The target is a DSBA-like thioredoxin domain-containing protein from Pseudomonadota.

Target sequence: MIKAYIDFKSLECFLAIEPIIALAEEFGVSIDWQPFSSRPRALPTQVDDETVTQTHHRVRAESEHRLRHLYASVRGYKIPSDSATKDSTRALIRLNQITGDRTAFVKQAFEACWLENRNLDDASLLDQICMTASAALDPTKNDLEEVQATAEEAGLFDAPTFVIAGQLFMGRAHIPWMRELLQQA

Starting binder: SPEEEAEKFIKKILDFVENNDVSFETYIKLRFQLLDRRKESKGDLELIEMYKYAIEDLDKIYFQKNR

Predicted complex (target, then binder):
Amino acid sequence: MIKAYIDFKSLECFLAIEPIIALAEEFGVSIDWQPFSSRPRALPTQVDDETVTQTHHRVRAESEHRLRHLYASVRGYKIPSDSATKDSTRALIRLNQITGDRTAFVKQAFEACWLENRNLDDASLLDQICMTASAALDPTKNDLEEVQATAEEAGLFDAPTFVIAGQLFMGRAHIPWMRELLQQA
Amino acid sequence: SPEEEAEKFIKKILDFVENNDVSFETYIKLRFQLLDRRKESKGDLELIEMYKYAIEDLDKIYFQKNR
Repeated sequence: MIKAYIDFKSLECFLAIEPIIALAEEFGVSIDWQPFSSRPRALPTQVDDETVTQTHHRVRAESEHRLRHLYASVRGYKIPSDSATKDSTRALIRLNQITGDRTAFVKQAFEACWLENRNLDDASLLDQICMTASAALDPTKNDLEEVQATAEEAGLFDAPTFVIAGQLFMGRAHIPWMRELLQQA
Repeated sequence: SPEEEAEKFIKKILDFVENNDVSFETYIKLRFQLLDRRKESKGDLELIEMYKYAIEDLDKIYFQKNR
């Protein structure tokens, strides 16, 4: 079982979807998709009197940002409009209410946003995706804020974050190490 | 400072793993220590990021040595 905390408005999450599905298939494990509202961070700016560590982290963050966008460009993805990614809350509520395999909904919601520039806050779109994915909904599951708070108390600070055997893996770059851990099992 | 204390702790762990034959069990214990420190740093974005990168570096060092 891989627990995957994701937000549909996050490019890093979108880029991790196919790799994490491929990993799960390789080892015959299921993915437990969980909502996590991410907070985009501005890239660090250079400040006077930076320590060596602060400089390394700023340069590392800049490099990660550049590589993420290069990867998207090589794959032919186009960055959707700000309005399409402005509010993912309805999509996260829908994800949280699915009572079975969430994978088809997850793939289709990311694709609608990141490949088709569709609005994640469009309730009609999300209803269509649920129908196409054959998603069964429990409309009484209204605990998104509690799910978020529980994840934050467990040490999640952004998405994507993957969990195996209590170990947190923070981003697509951690997937090779998840493979190593799964091999030890 | 909290940042300096974190830098010293991280360096100690990474140097230990780089310079010794570390068992998988010890690697996992050290990884949990970094994760716990990161969780305890809630509200300090710089420390949270420092521990994230430390965990990435720990994984890289360990698995490069044990492939």

Every structure described here, and every rise, fall or lack of change in binding, is computed rather than measured.

Introduce p.Leu45Met and p.Asp59Ala into the starting binder, and what you get is a large decline in predicted binding. In the template (the best design so far), Leu45 only grazes target Arg41, while Asp59 rests against target Trp177. The mutant cannot be placed confidently. Shortening Asp59 may remove useful contact, but the mutations are not tested separately.

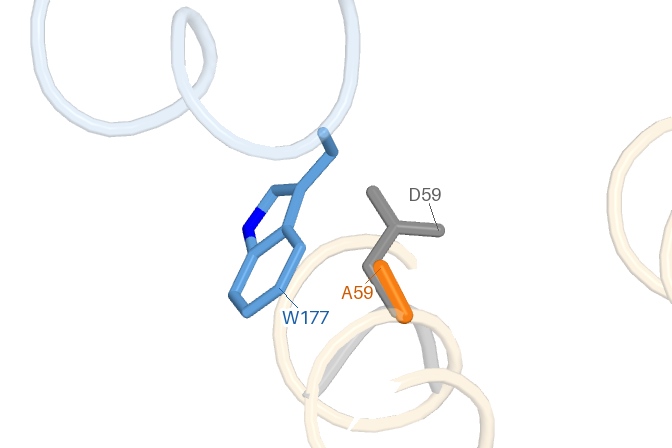
p.Asp59Ala laid onto the template's pose near target Trp177, with old side chains gray, new ones orange and target residues blue. The close-ups each come from a single predicted structure, whose polar contacts are dashed; the text counts only contacts that most of the models share.

The pair under evaluation next is p.Tyr27Arg and p.Phe32Met, and the result is predicted to bind more tightly than the template. Tyr27 has no stable contact, whereas Arg27 lies against target Trp177, plausibly because arginine's flat, charged end suits an aromatic ring. Met32 keeps the old contact with target Gln167 but leaves Gly166. Binder Phe24 and Arg31 also reach that tryptophan. This mutant becomes the template.

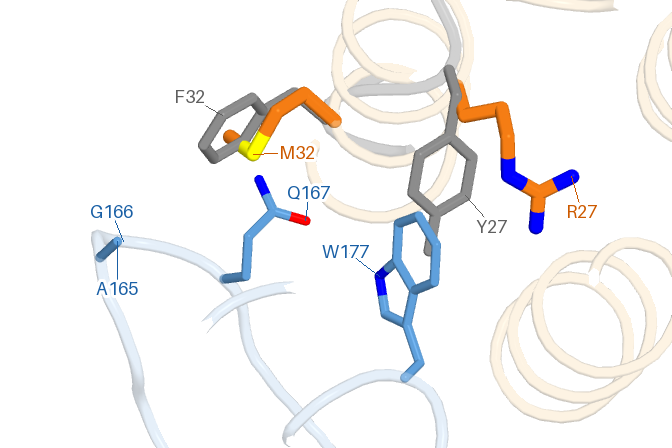
p.Phe32Met and p.Tyr27Arg with target Ala165, Gly166, Gln167 and Trp177.

Model output for p.Ile28Phe, p.Leu45Lys and p.Tyr53Leu: severely impaired binding. In the template, Ile28 meets target Gln167, Leu45 is peripheral, and Tyr53 lies against target His57 and Arg60. No reliable pose emerges. Crowding at position 28 or loss of the ring at 53 could be responsible.

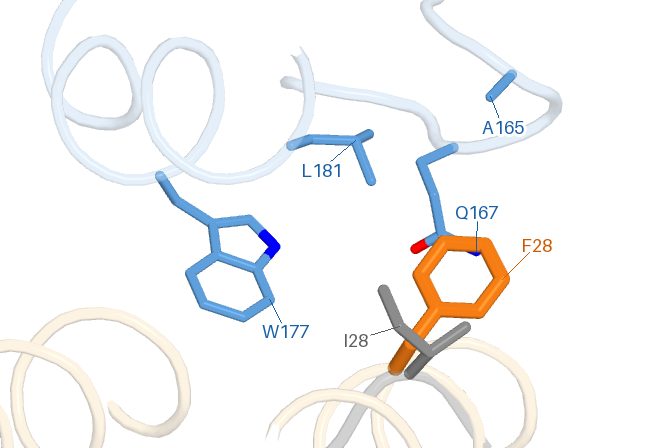
p.Ile28Phe laid onto the template's pose, with target Ala165, Gln167, Trp177 and Leu181.

With p.Arg31Lys, p.Ile48Leu and p.Glu49Arg, predicted binding falls steeply. Arg31 normally hydrogen-bonds to target Gln167 and the Leu168 backbone while touching Phe169 and Trp177. Lysine keeps the charge but lacks arginine's broad hydrogen-bonding group. Ile48 contacts target Phe157, and an arginine replacing Glu49 would put like charge near target Arg41. The mutant's placement is uncertain, so these remain suspects only.

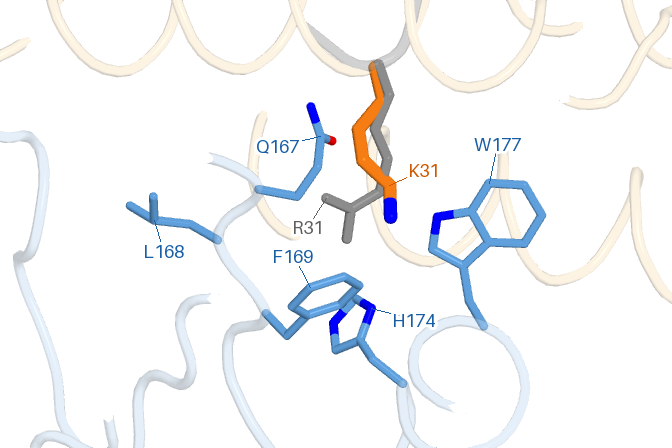
p.Arg31Lys laid onto the template's pose, with target Gln167, Leu168, Phe169, His174 and Trp177.

The mutant carrying p.Glu3Met and p.Arg38Tyr is predicted to bind about as tightly as the template. Position 3 has no lasting contact before or after. Tyr38 covers target Phe157 and Met170 as arginine does, suggesting that an aromatic ring can serve here. Neither mutation is kept.

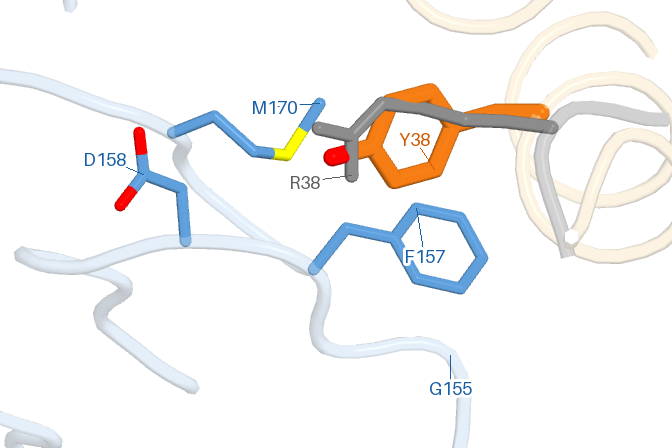
p.Arg38Tyr with target Gly155, Phe157, Asp158 and Met170.

For p.Leu35Phe and p.Phe63Ile, the model returns impaired binding. Phe35 retains target Leu168 and Met170 but loses Gln167, as does nearby binder Met32. Ile63 retains target Pro176 but loses Trp177. Thinner coverage of both patches may explain the decline, and the template stands.

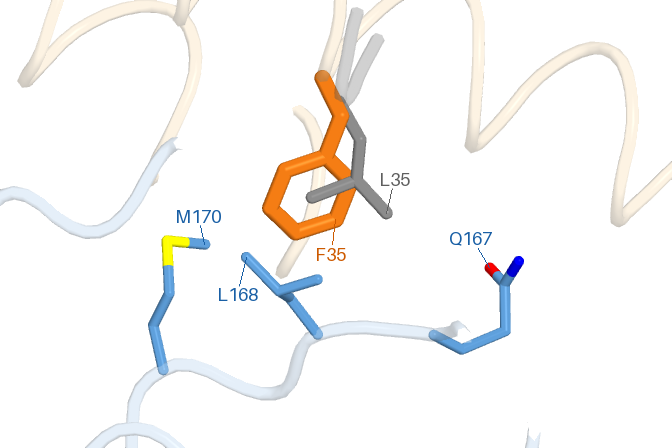
p.Leu35Phe with target Gln167, Leu168 and Met170.

Introduce p.Arg27Tyr and p.Arg38Gln, and predicted binding drops sharply. Restoring tyrosine removes position 27's contact with target Trp177, which binder Arg31 also loses. Gln38 still touches target Phe157 and Met170. This fits an important role for Arg27, although the smaller, neutral glutamine may share the blame.

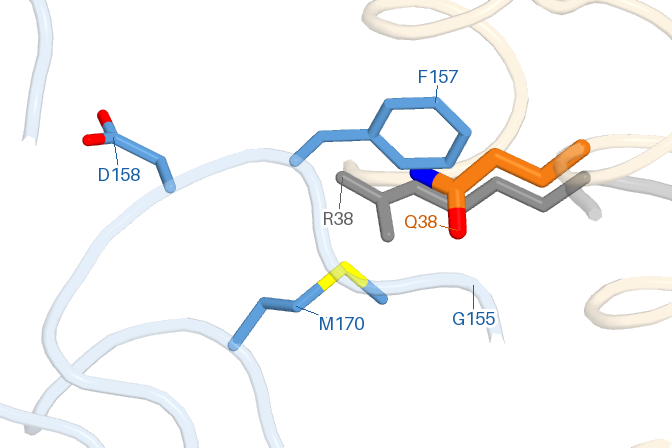
p.Arg38Gln with target Gly155, Phe157, Asp158 and Met170.

Combining p.Arg38Lys and p.Ile55Glu gives a binder predicted to be much looser than the template. Both original residues contact target Met170, and Arg38 also covers Phe157. The mutant has no dependable pose. A carboxylate beside methionine's nonpolar side chain is a plausible liability, but lysine's effect cannot be separated from it.

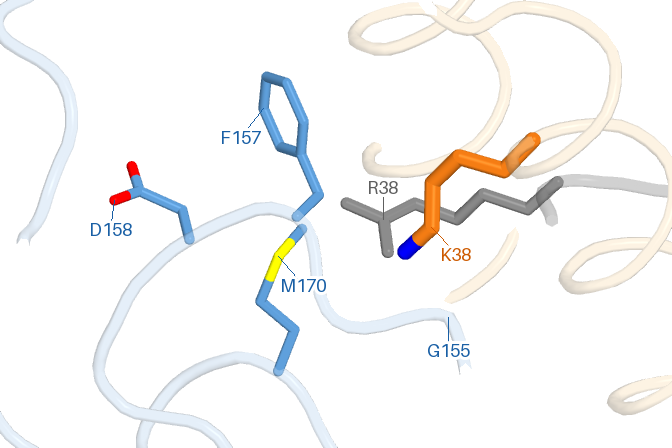
p.Arg38Lys with target Gly155, Phe157, Asp158 and Met170.

Model output for p.Arg31Ala and p.Phe63Tyr: greatly impaired binding. Alanine cannot make Arg31's hydrogen bonds to target Gln167 and Leu168, and tyrosine adds a hydroxyl where Phe63 meets target Pro176 and Trp177. As with the mutant carrying Lys31, no convincing complex forms, which points toward Arg31 without isolating it.

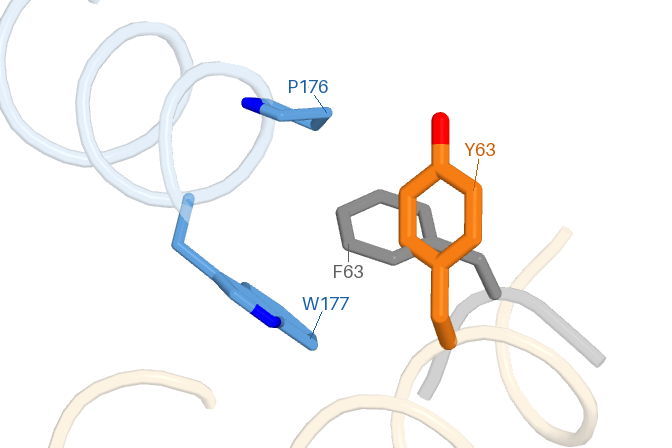
p.Phe63Tyr with target Pro176 and Trp177.

Bring in p.Glu3Met, p.Glu46Asp and p.Met50Glu, and you get an improvement in predicted binding. Met50 merely rests on target His57, whereas Glu50 hydrogen-bonds to both His56 and His57, a natural pairing of carboxylate and imidazole. Met3 now touches target Thr53, and position 46 stays marginal. Binder Lys52 gains a salt bridge to target Glu64. Glu50 seems the likeliest contributor, though it is not tested alone. All three mutations enter the template.

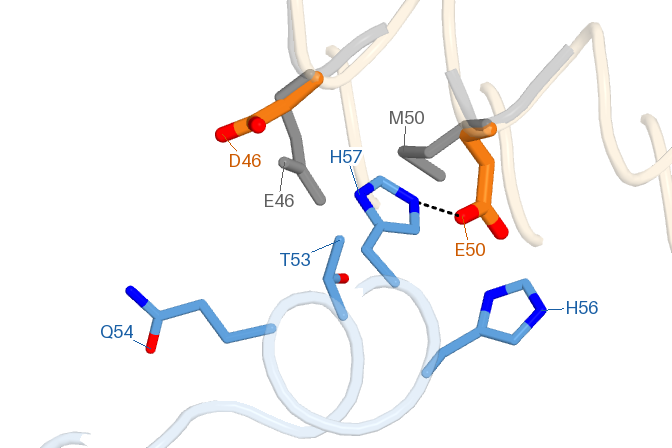
p.Met50Glu and p.Glu46Asp with target Thr53, Gln54, His56 and His57.

With p.Arg38Tyr and p.Glu49Asp, the binder is predicted to hold about as tightly as the template. Tyr38 gives up a hydrogen bond to the target Gly155 backbone but still covers Phe157 and Met170. Asp49 preserves glutamate's salt bridge to target Arg41 and contact with His57. Both appear tolerated, but neither is adopted.

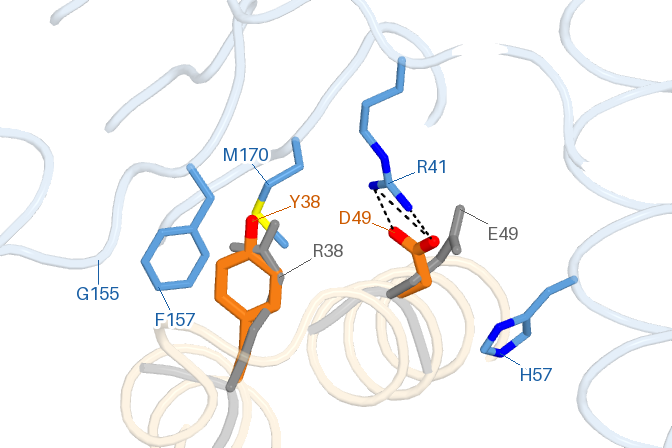
p.Arg38Tyr and p.Glu49Asp with target Arg41, His57, Gly155, Phe157 and Met170.

The computed result for p.Asp46Pro and p.Ile48Thr is heavily impaired binding. Position 46 still only brushes the target, but the smaller, more polar Thr48 loses target Phe157. Binder Ile28, Arg31 and Met32 also lose interactions with target Gln167. Lost hydrophobic contact, or proline disturbing the third helix, could account for this.

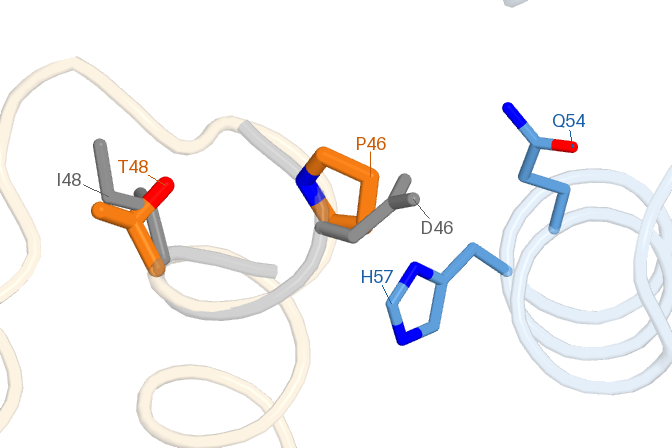
p.Asp46Pro and p.Ile48Thr, with the template laid onto the mutant's pose, near target Gln54 and His57.

Introduce p.Phe24Asp, p.Ile28Leu and p.Leu35Gln, and there is no appreciable shift in predicted binding. Asp24 loses phenylalanine's contacts with target Trp177 and Leu181 but hydrogen-bonds to Gln184. Leu28 stays against target Gln167. Gln35 leaves target Met170 and hydrogen-bonds to the backbone of Gly166 and Leu168. Polar gains may offset hydrophobic losses. The template is unchanged.

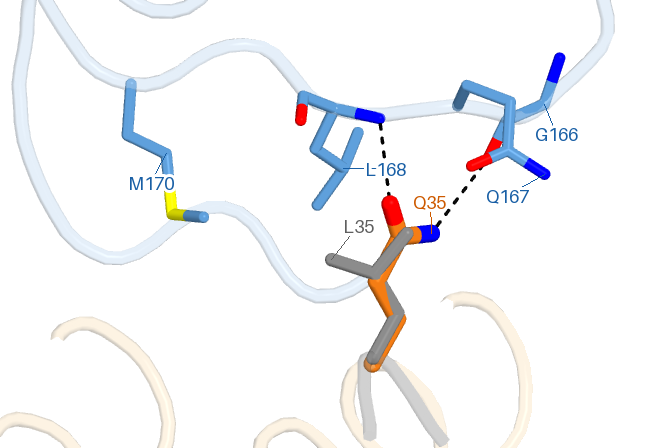
p.Leu35Gln with target Gly166, Gln167, Leu168 and Met170.

The mutant with p.Lys52Tyr, p.Tyr53Asn and p.Tyr62Phe is predicted to bind far more loosely than the template. Tyr52 trades the salt bridge to target Glu64 for contact with Met170. Asn53 hydrogen-bonds to target Arg60 but abandons His56 and His57. Phe62 keeps target Trp177 and loses Glu180. The new interactions apparently fail to repay those lost.

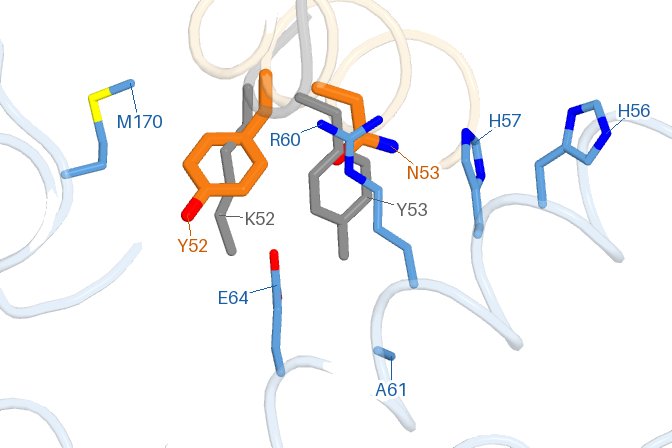
p.Tyr53Asn and p.Lys52Tyr with target His56, His57, Arg60, Ala61, Glu64 and Met170.

Model output for p.Met3Glu, p.Met32Gln and p.Asp57Gly: impaired binding. Glu3 scarcely reaches target Thr53, which methionine contacts, while Gln32 swaps packing against target Gln167 for a hydrogen bond. Gly57 forfeits the salt bridge to target Arg60 and may loosen the helix, making it a reasonable suspect. The mutations are dropped.

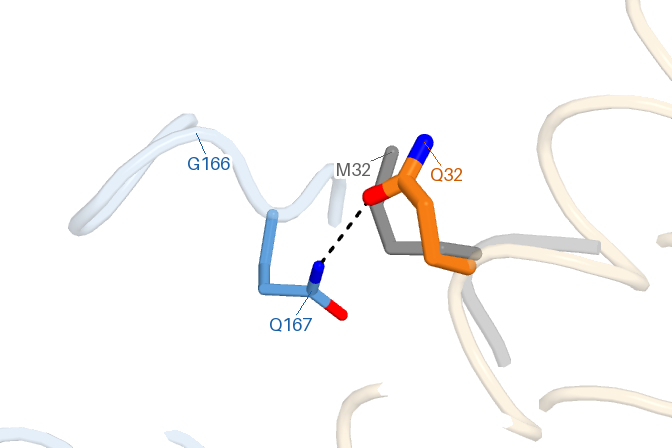
p.Met32Gln with target Gly166 and Gln167.

Make p.Ile28Leu and p.Lys29Glu, and predicted binding improves. Leu28 keeps its contact with target Gln167 and adds a hydrogen bond through its own backbone. Position 29 has no persistent contact either way. Binder Arg27 gains a salt bridge to target Glu180, and binder Glu56 a hydrogen bond to target His174. The second helix may sit more favorably, but Leu28 also appears in a neutral mutant, so the credit stays shared. Both mutations are kept.

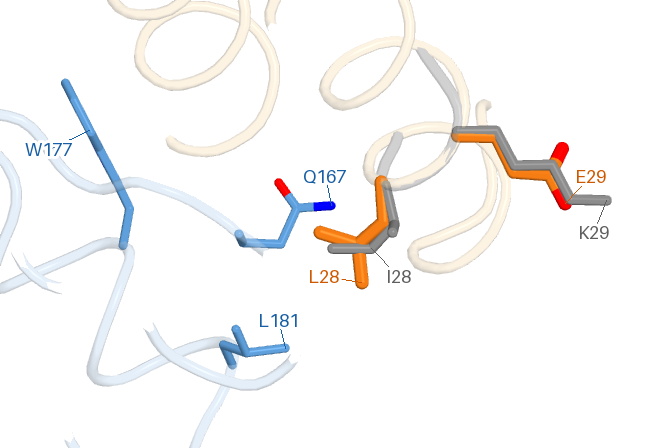
p.Ile28Leu and p.Lys29Glu with target Gln167, Trp177 and Leu181.

This mutant is the best design overall, with a confidently modelled interface and much stronger predicted binding than the start. It carries p.Glu3Met, p.Tyr27Arg, p.Ile28Leu, p.Lys29Glu, p.Phe32Met, p.Glu46Asp and p.Met50Glu.

Final binder: SPMEEAEKFIKKILDFVENNDVSFETRLELRMQLLDRRKESKGDLDLIEEYKYAIEDLDKIYFQKNR

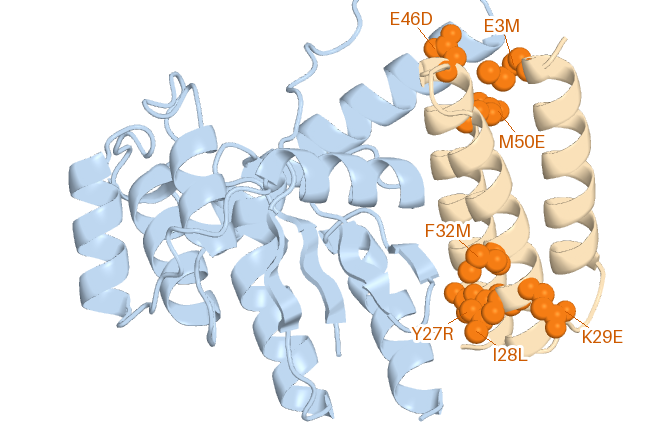
The final complex, with the target pale blue, the binder pale orange and side chains that differ from the start as orange spheres.

Although no mutation is tested alone, the predictions favor a consistent arrangement. Along the target's Gln167–Phe169 strand, they favor Arg31 for hydrogen bonding, flanked by medium-sized side chains such as Leu28 and Leu35. Around target Trp177 and Glu180, they favor binder Arg27, Asp59 and Phe63. Target Phe157 and Met170 suit nonpolar Ile48 and Ile55, with arginine or tyrosine at binder position 38.

The target's polar face suits complementary partners: binder Glu50 and aromatic Tyr53 for the histidines, Glu56 and Asp57 for Arg60, Lys52 for Glu64, and an acid at position 49 for Arg41. The predictions argue against replacing binder Arg27, Arg31 or Tyr53, putting phenylalanine at 28 or 35, making 48 or 55 polar, and placing proline or glycine in the third helix.